# Side-chain swaps in a minibinder for 6-carboxy-5,6,7,8-tetrahydropterin synthase

The target was 6-carboxy-5,6,7,8-tetrahydropterin synthase from bacteria of the candidate phyla.

Target sequence: MNLQASYTFDAAHRIRGHAGKCAYLHGHTYHLELTVTAEALDGLGMVMDFDDLREVVRKAVLDRWDHATLLAADDPLAPAIVAVQGDAPDRVVRLEGNPTAELLTREAWNAIERALPAHVDLERVAVRETPMCGASLTRTPA

Starting binder: GLELEGWRYVDDDDDDEAVDAALESMHPMKITPGPDADAIFDEMLRRAPLFPDAEDIERMIEGARAAVRDGLPVRVRVRRRR

Predicted complex (target, then binder):
């Protein structure tokens, strides 16, 4: 039995070292999609409560990334933004590499998996930059 | 285990024979970490200019390469909307 949920967050980012428009700071409404499973349903017949799942995702991912600027940790734009915007360091998120859909998907997977209840298994996470493109990370059989 | 997929729909109409040929040449395959992976991604990069949105496809290919270098098997998928 699978439970599927979808969320959005608005963030800016750039991809350093690329020749095109993605090298300039720009924004997306990202879509975060996930699938969770459990071996047994709970006492109310659910994998888990949707409100509880929303809270897990909110704390693990959305609070950090929504209305934030996502940058590679060594991007010189990060200190420039902080200098102009003031003392809100959590609104600039520094990641271990270019903030591609692939990296964001991996980061979201790791954060959500750590935060899920022990009886709930993470099956799939996807991050869409637009309706036309994105990345997903899926559990495969051993 | 985990598998990462990077995907993109091409923004075209259904009658574009050049895009059809490019899609056939980019048949999706699973790319596993190892010494052959970079050559596979380099070949995909040579084919990306066949698409009208080549820059976006090149970016997706480089994102997938990074994931393979980090030890994840990946799949790169380019397809038409249906």
């Amino acid at each position: 039995m699978n439970l599927q949920a979808s969320y959005t967050f608005d963030a800016a980012h750039r991809i350093r070292g690329h020749a095109g428009k993605c090298a300039y700071l720009h924004g997306h409404t990202y879509h975060l999609e996930l699938t969770v499973t459990a071996e047994a349903l709970d006492g109310l017949g659910m994998v888990m409560d949707f409100d509880d799942l929303r809270e897990v995702v909110r704390k693990a991912v959305l609070d950090r990334w929504d209305h934030a600027t996502l940058l590679a940790a060594d991007d010189p734009l990060a200190p420039a933004i902080v200098a102009v915007q003031g003392d809100a360091p959590d609104r600039v998120v520094r990641l271990e590499g270019n903030p591609t859909a692939e990296l964001l998907t991996r980061e979201a997977w790791n954060a959500i998996e750590r935060a899920l209840p022990a009886h709930v298994d993470l099956e799939r996470v996807a991050v869409r930059e637009t309706p036309m493109c994105g990345a997903s990370l899926t559990r495969t059989p051993a | 285990g985990l598998e990462l997929e990077g995907w993109r729909y091409v923004d075209d109409d259904d009658d574009d024979e050049a895009v059809d040929a490019a899609l056939e040449s980019m048949h999706p395959m699973k790319i596993t970490p190892g010494p052959d992976a970079d050559a596979i991604f380099d070949e995909m990069l040579r084919r990306a200019p066949l698409f009208p949105d080549a820059e976006d496809i090149e970016r997706m290919i480089e994102g997938a390469r990074a994931a393979v270098r980090d030890g994840l098997p990946v799949r790169v998928r380019v397809r038409r909307r249906r």

All structures and effects on binding described here were computed, and none was measured.

## E3T and Y9F

In the binder's first strand, E3 and Y9 formed backbone hydrogen bonds with target T138 and M132, respectively, and Y9 also lay against M132. Swapping them for threonine and phenylalanine was predicted to impair binding. The variant could not be placed reliably, so the starting design remained the template for further swaps. Both new residues could in principle make the same backbone bonds, leaving the loss unexplained.

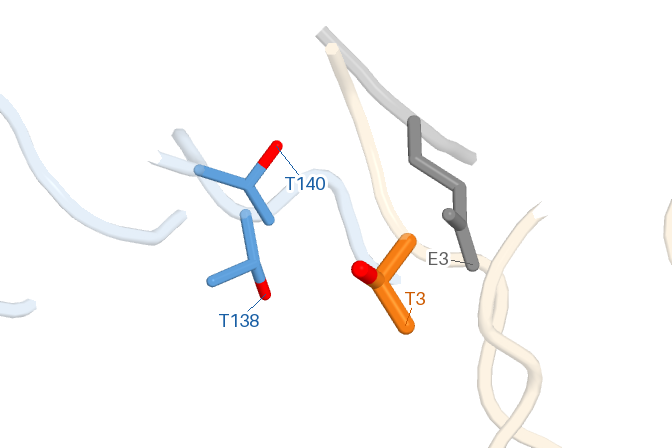
E3T near target T138 and T140, with the old side chain gray, the new one orange and target residues blue. Throughout, dashed lines are the polar contacts of just the one model drawn; the text follows the consensus of the predictions, so the two can differ.

## G6A

G6, in the same strand, only grazed target E102, G134 and A135. Alanine was predicted to improve binding, and this variant became the template. The new methyl group rested against E102. It probably filled a small gap, and may also have stiffened the strand.

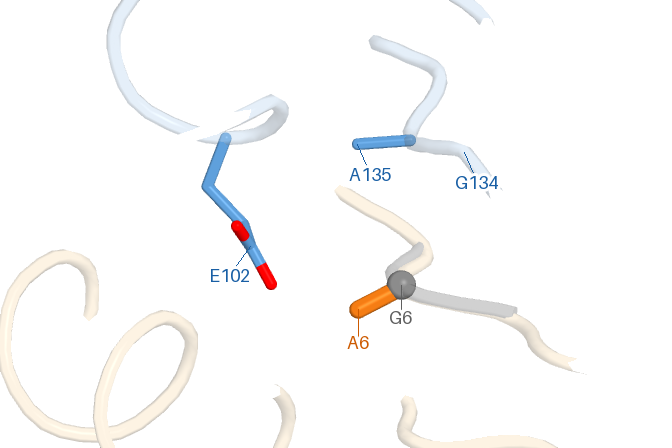
G6A with target E102, G134 and A135.

## A64Y

A64, in the binder's third helix, made marginal contact with target E102. Tyrosine was predicted to impair binding severely, and no dependable complex emerged. The ring may have needed more room than this position offered.

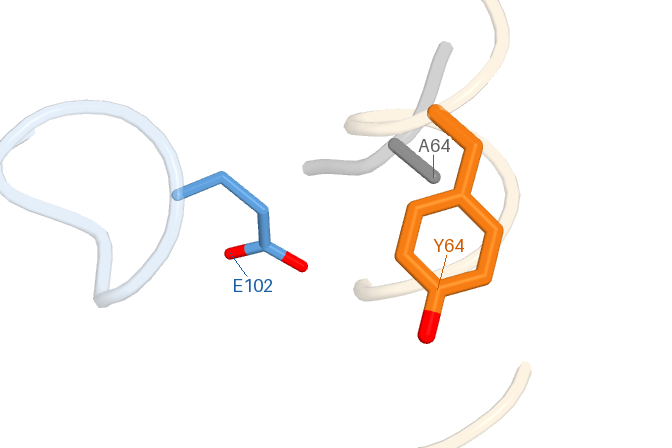
A64Y beside target E102.

## R8M, G63L and D70K

Binder strand residue R8 lay against target C133. In the third helix, G63 brushed target E102, and D70 formed a salt bridge with target R106. Together the swaps were predicted to impair binding greatly, leaving no credible bound arrangement. Lysine could have repelled R106 and leucine could have crowded the helix face, but neither effect was isolated.

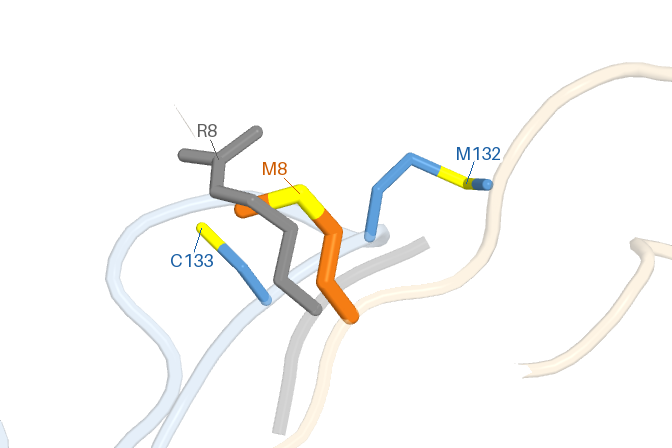
R8M with target M132 and C133.

## R59E

R59, in the third helix, contacted target H18 and C22. Reversing its charge left predicted binding essentially unchanged, and the template kept arginine. Glutamate retained both contacts, touched target I15 and hydrogen-bonded to H18, suggesting that positive charge was not essential here.

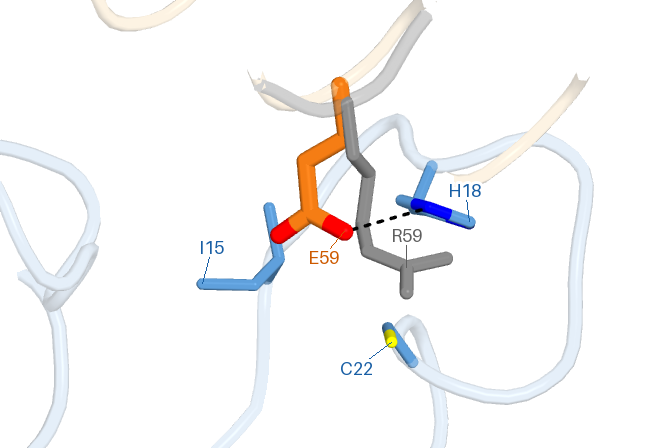
R59E among target I15, H18 and C22.

## A18E, R59T and A67L

Binder A18, in the first helix, had no lasting contact with the target. In the third helix, R59 met target H18 and C22, while A67 just reached target R106. This combination was predicted to improve binding greatly and became the template.

Binder L67 settled against target E102 and R106, and T59 touched target I15 and hydrogen-bonded to H18. Binder E18 found no steady partner. Elsewhere, binder E55 gained contact with target H18 and G20, while L4 and L72 lost target R106. Leucine plausibly covered the aliphatic stems of the two charged target residues, although no single swap could be credited.

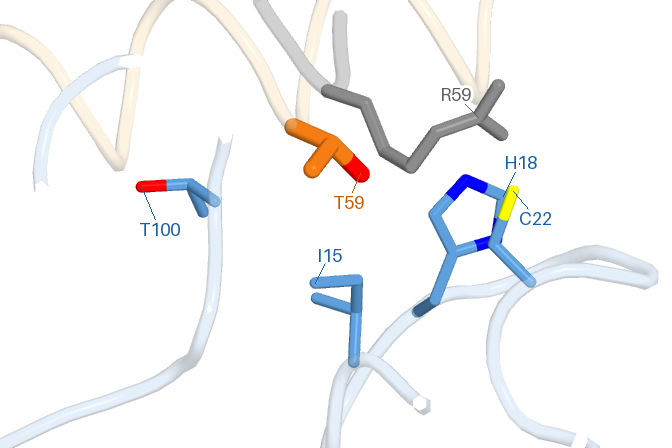
R59T with target I15, H18, C22 and T100.

## L4Y

L4, in the first strand, rested on target E102. The swap to tyrosine was predicted to impair binding sharply. No trustworthy placement was found, perhaps because the larger, rigid side chain kept the strand from seating against the target.

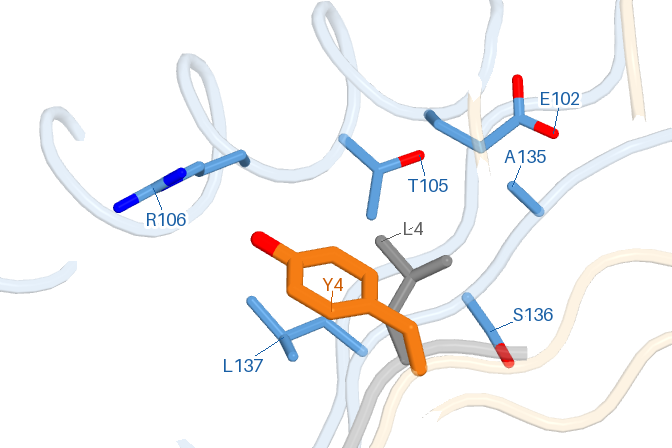
L4Y with target E102, T105, R106, A135, S136 and L137.

## L2I and E55Y

Binder L2 nestled among target W109, L137 and R139. E55, in the third helix, lay along target H18, A19 and G20, with a backbone hydrogen bond to H18. The pair of swaps was predicted to impair binding strongly.

Y55 preserved the glutamate's contacts, whereas I2 lost R139. Binder W7 traded target M132 for A135 and S136, and binder L4 gained target L137. Isoleucine's different branching or the lost negative charge could have been responsible.

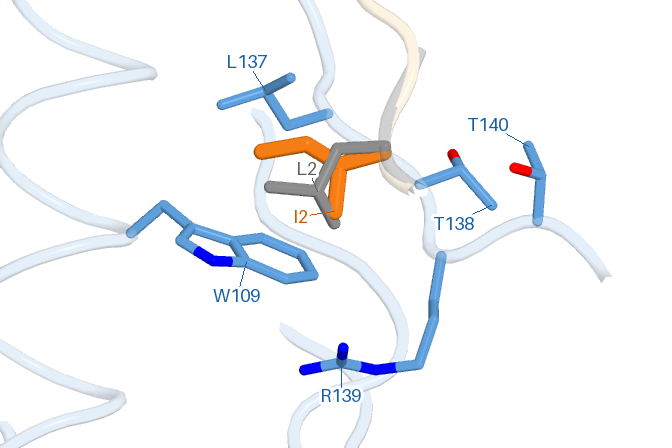
L2I with target W109, L137, T138, R139 and T140.

## A6T and L67Y

Binder A6 and L67 both touched target E102, and L67 also met target R106. Enlarging both was predicted to impair binding by a wide margin.

Both new residues nevertheless hydrogen-bonded to E102, and T6 also bonded to the backbone of target G134. Among other shifts, binder L2, W7 and T59 lost target L137, M132 and I15, respectively. Added bulk around E102 may have disturbed the fit more than the new bonds could repay.

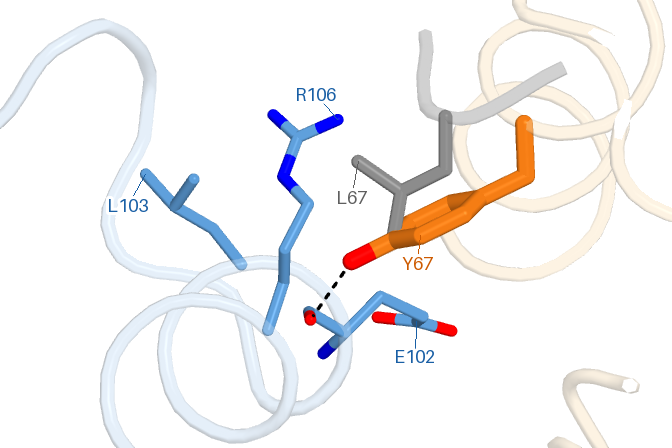
L67Y against target E102, L103 and R106.

## L4F, W7N and T59H

Binder L4 contacted target E102, and T59 met target I15 and H18. W7 spread across target R128, M132, C133 and G134, pairing its backbone with G134. The triple swap was predicted to impair binding severely, and the binder's position became uncertain. Losing the broad indole surface was one plausible cause, and another ring at position 4 a second.

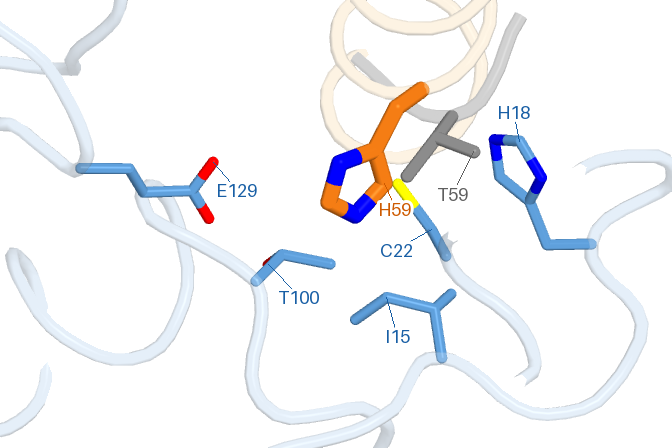
T59H with target I15, H18, C22, T100 and E129.

## D70A

Binder D70 still held its salt bridge with target R106. Trimming it to alanine was predicted to impair binding. A70 scarcely reached the arginine, which suggested that the charge pair had been contributing.

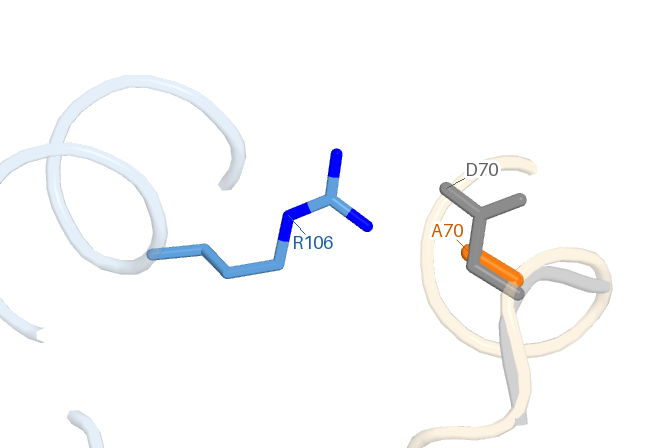
D70A opposite target R106.

## D56N

D56, in the third helix, lay at the fringe of target H18 and C22. Its neutral counterpart, asparagine, was predicted to impair binding despite forming a hydrogen bond to H18. The contacts did not explain this, though the negative charge may have mattered.

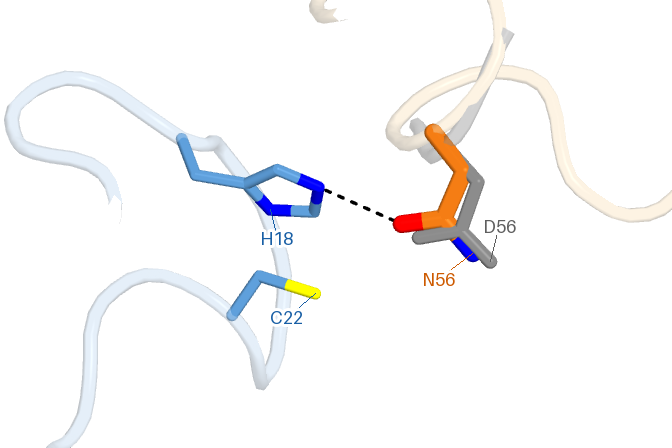
D56N near target H18 and C22.

## R8Y

Binder R8 leaned on target C133. Tyrosine was predicted to improve binding and entered the template. It touched the same cysteine, so the gain may have come from a better-fitting flat surface or from tyrosine's preference for strands.

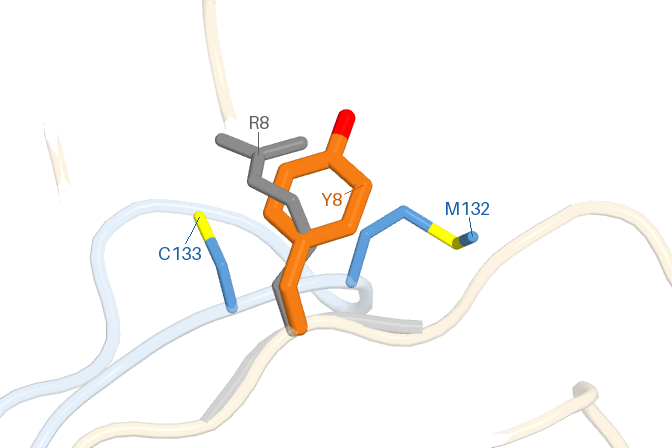
R8Y beside target M132 and C133.

## L4Y alongside Y8

In the updated template, binder L4 still contacted target E102. Tyrosine was again predicted to impair binding greatly, with no reliable complex. The repetition strengthened the inference that this site could not accommodate the ring.

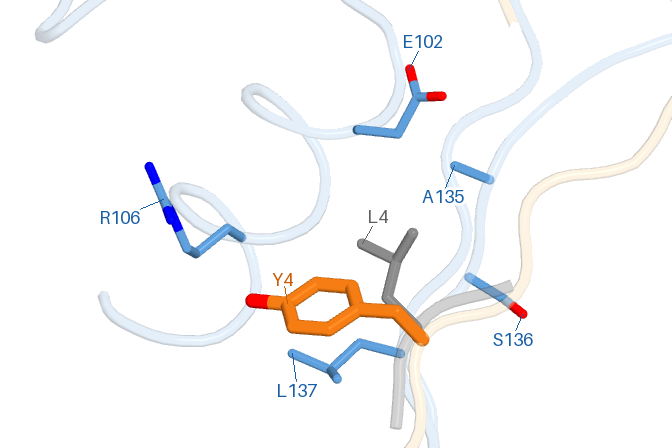
L4Y with target E102, R106, A135, S136 and L137.

## D14G, M26L and T59R

Binder D14, in a loop, and M26, in the first helix, had no persistent target contacts. T59 touched target I15 and hydrogen-bonded to H18. The variant was predicted to impair binding. Arginine lost that hydrogen bond but added contact with target C22 and a salt bridge to target E129. The other two positions still had no steady partners, yet could have affected the fold, so the cause remained open.

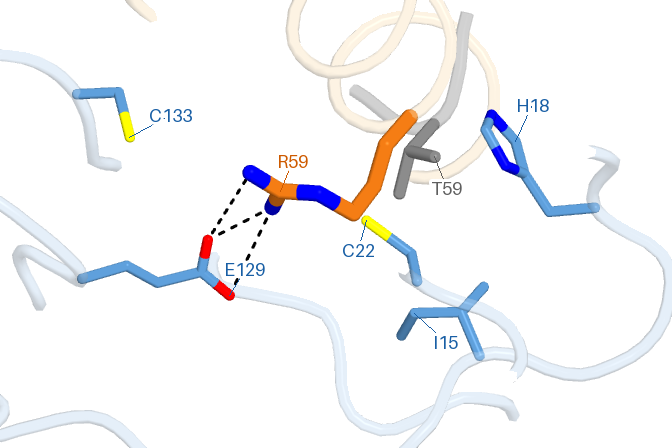
T59R with target I15, H18, C22, E129 and C133.

## P28N

P28 occupied a binder loop away from the interface. Asparagine made no appreciable difference to predicted binding and was not retained. It too stayed clear of the target, although binder E55 gained a hydrogen bond to the backbone of target K21.

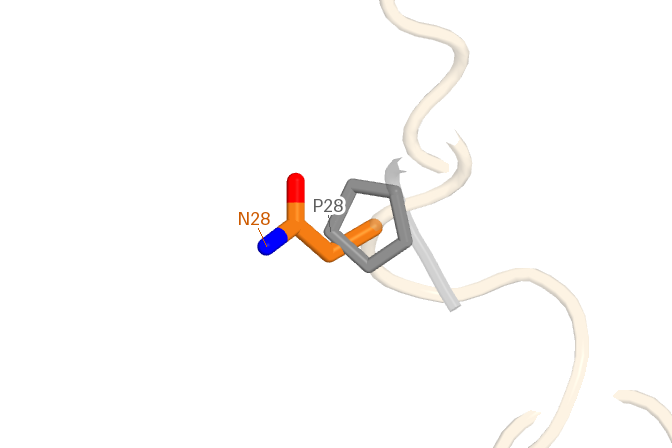
P28N, with no target residue near enough to draw.

## P52D and L67I

Binder loop residue P52 had no regular target partner, while L67 lay against target E102 and R106. The two swaps were predicted to improve binding, and both joined the template.

I67 kept leucine's partners and D52 acquired none. Binder T59 lost its hydrogen bond to target H18, and L72 lost target L137. The contacts thus gave no clear reason for the gain, which might have reflected isoleucine's shape or a change in the loop.

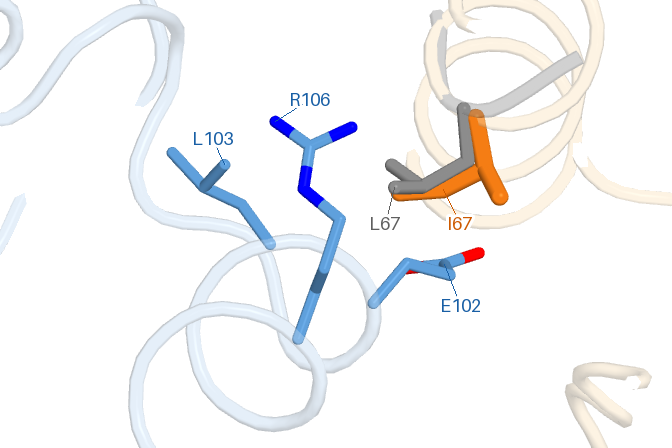
L67I against target E102, L103 and R106.

## R79E

R79, in the binder's second strand, made no sustained contact with the target. Glutamate was predicted to leave binding about the same, and the template kept arginine. E79 also lacked a steady partner, which probably explained the indifference to charge.

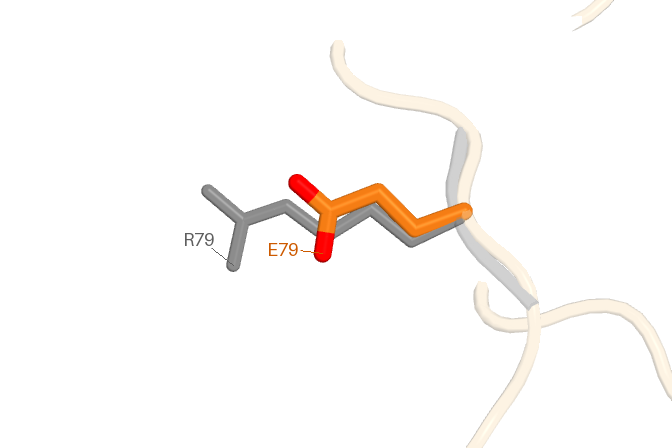
R79E, with no target residue within drawing range.

## What the predictions favored

The best design carried G6A, R8Y, A18E, P52D, R59T and A67I, and was predicted to bind far better than the starting design.

Best sequence: GLELEAWYYVDDDDDDEEVDAALESMHPMKITPGPDADAIFDEMLRRAPLFDDAEDIETMIEGARAIVRDGLPVRVRVRRRR

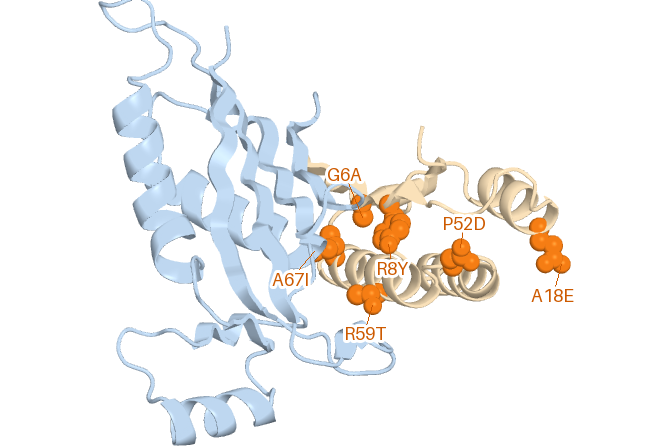
The whole complex, with the target pale blue, the binder pale orange and side chains changed from the start as orange spheres.

The confidently modelled interface rested on strand pairing, with binder G1, E3, E5, W7 and Y9 bonding to the backbones of target T140, T138, S136, G134 and M132, respectively. Along this strand, the predictions favored leucine at position 4, a small alanine at 6 and tyrosine at 8. Binder L2 and W7 supplied broad hydrophobic contacts, though neither was swapped alone.

The third helix provided the other main surface. The favored designs placed a branched aliphatic residue at 67 against target E102 and R106, and an aspartate at 70 opposite R106. Near the target's I15 to C22 segment, they retained binder E55 and D56 and carried threonine at 59, a position that had tolerated either charge.

The predictions argued against aromatic bulk around target E102, most clearly at binder positions 4 and 64, and against removing the negative charges at 56 and 70. An extra hydrogen bond or salt bridge was not in itself a sign of better predicted binding.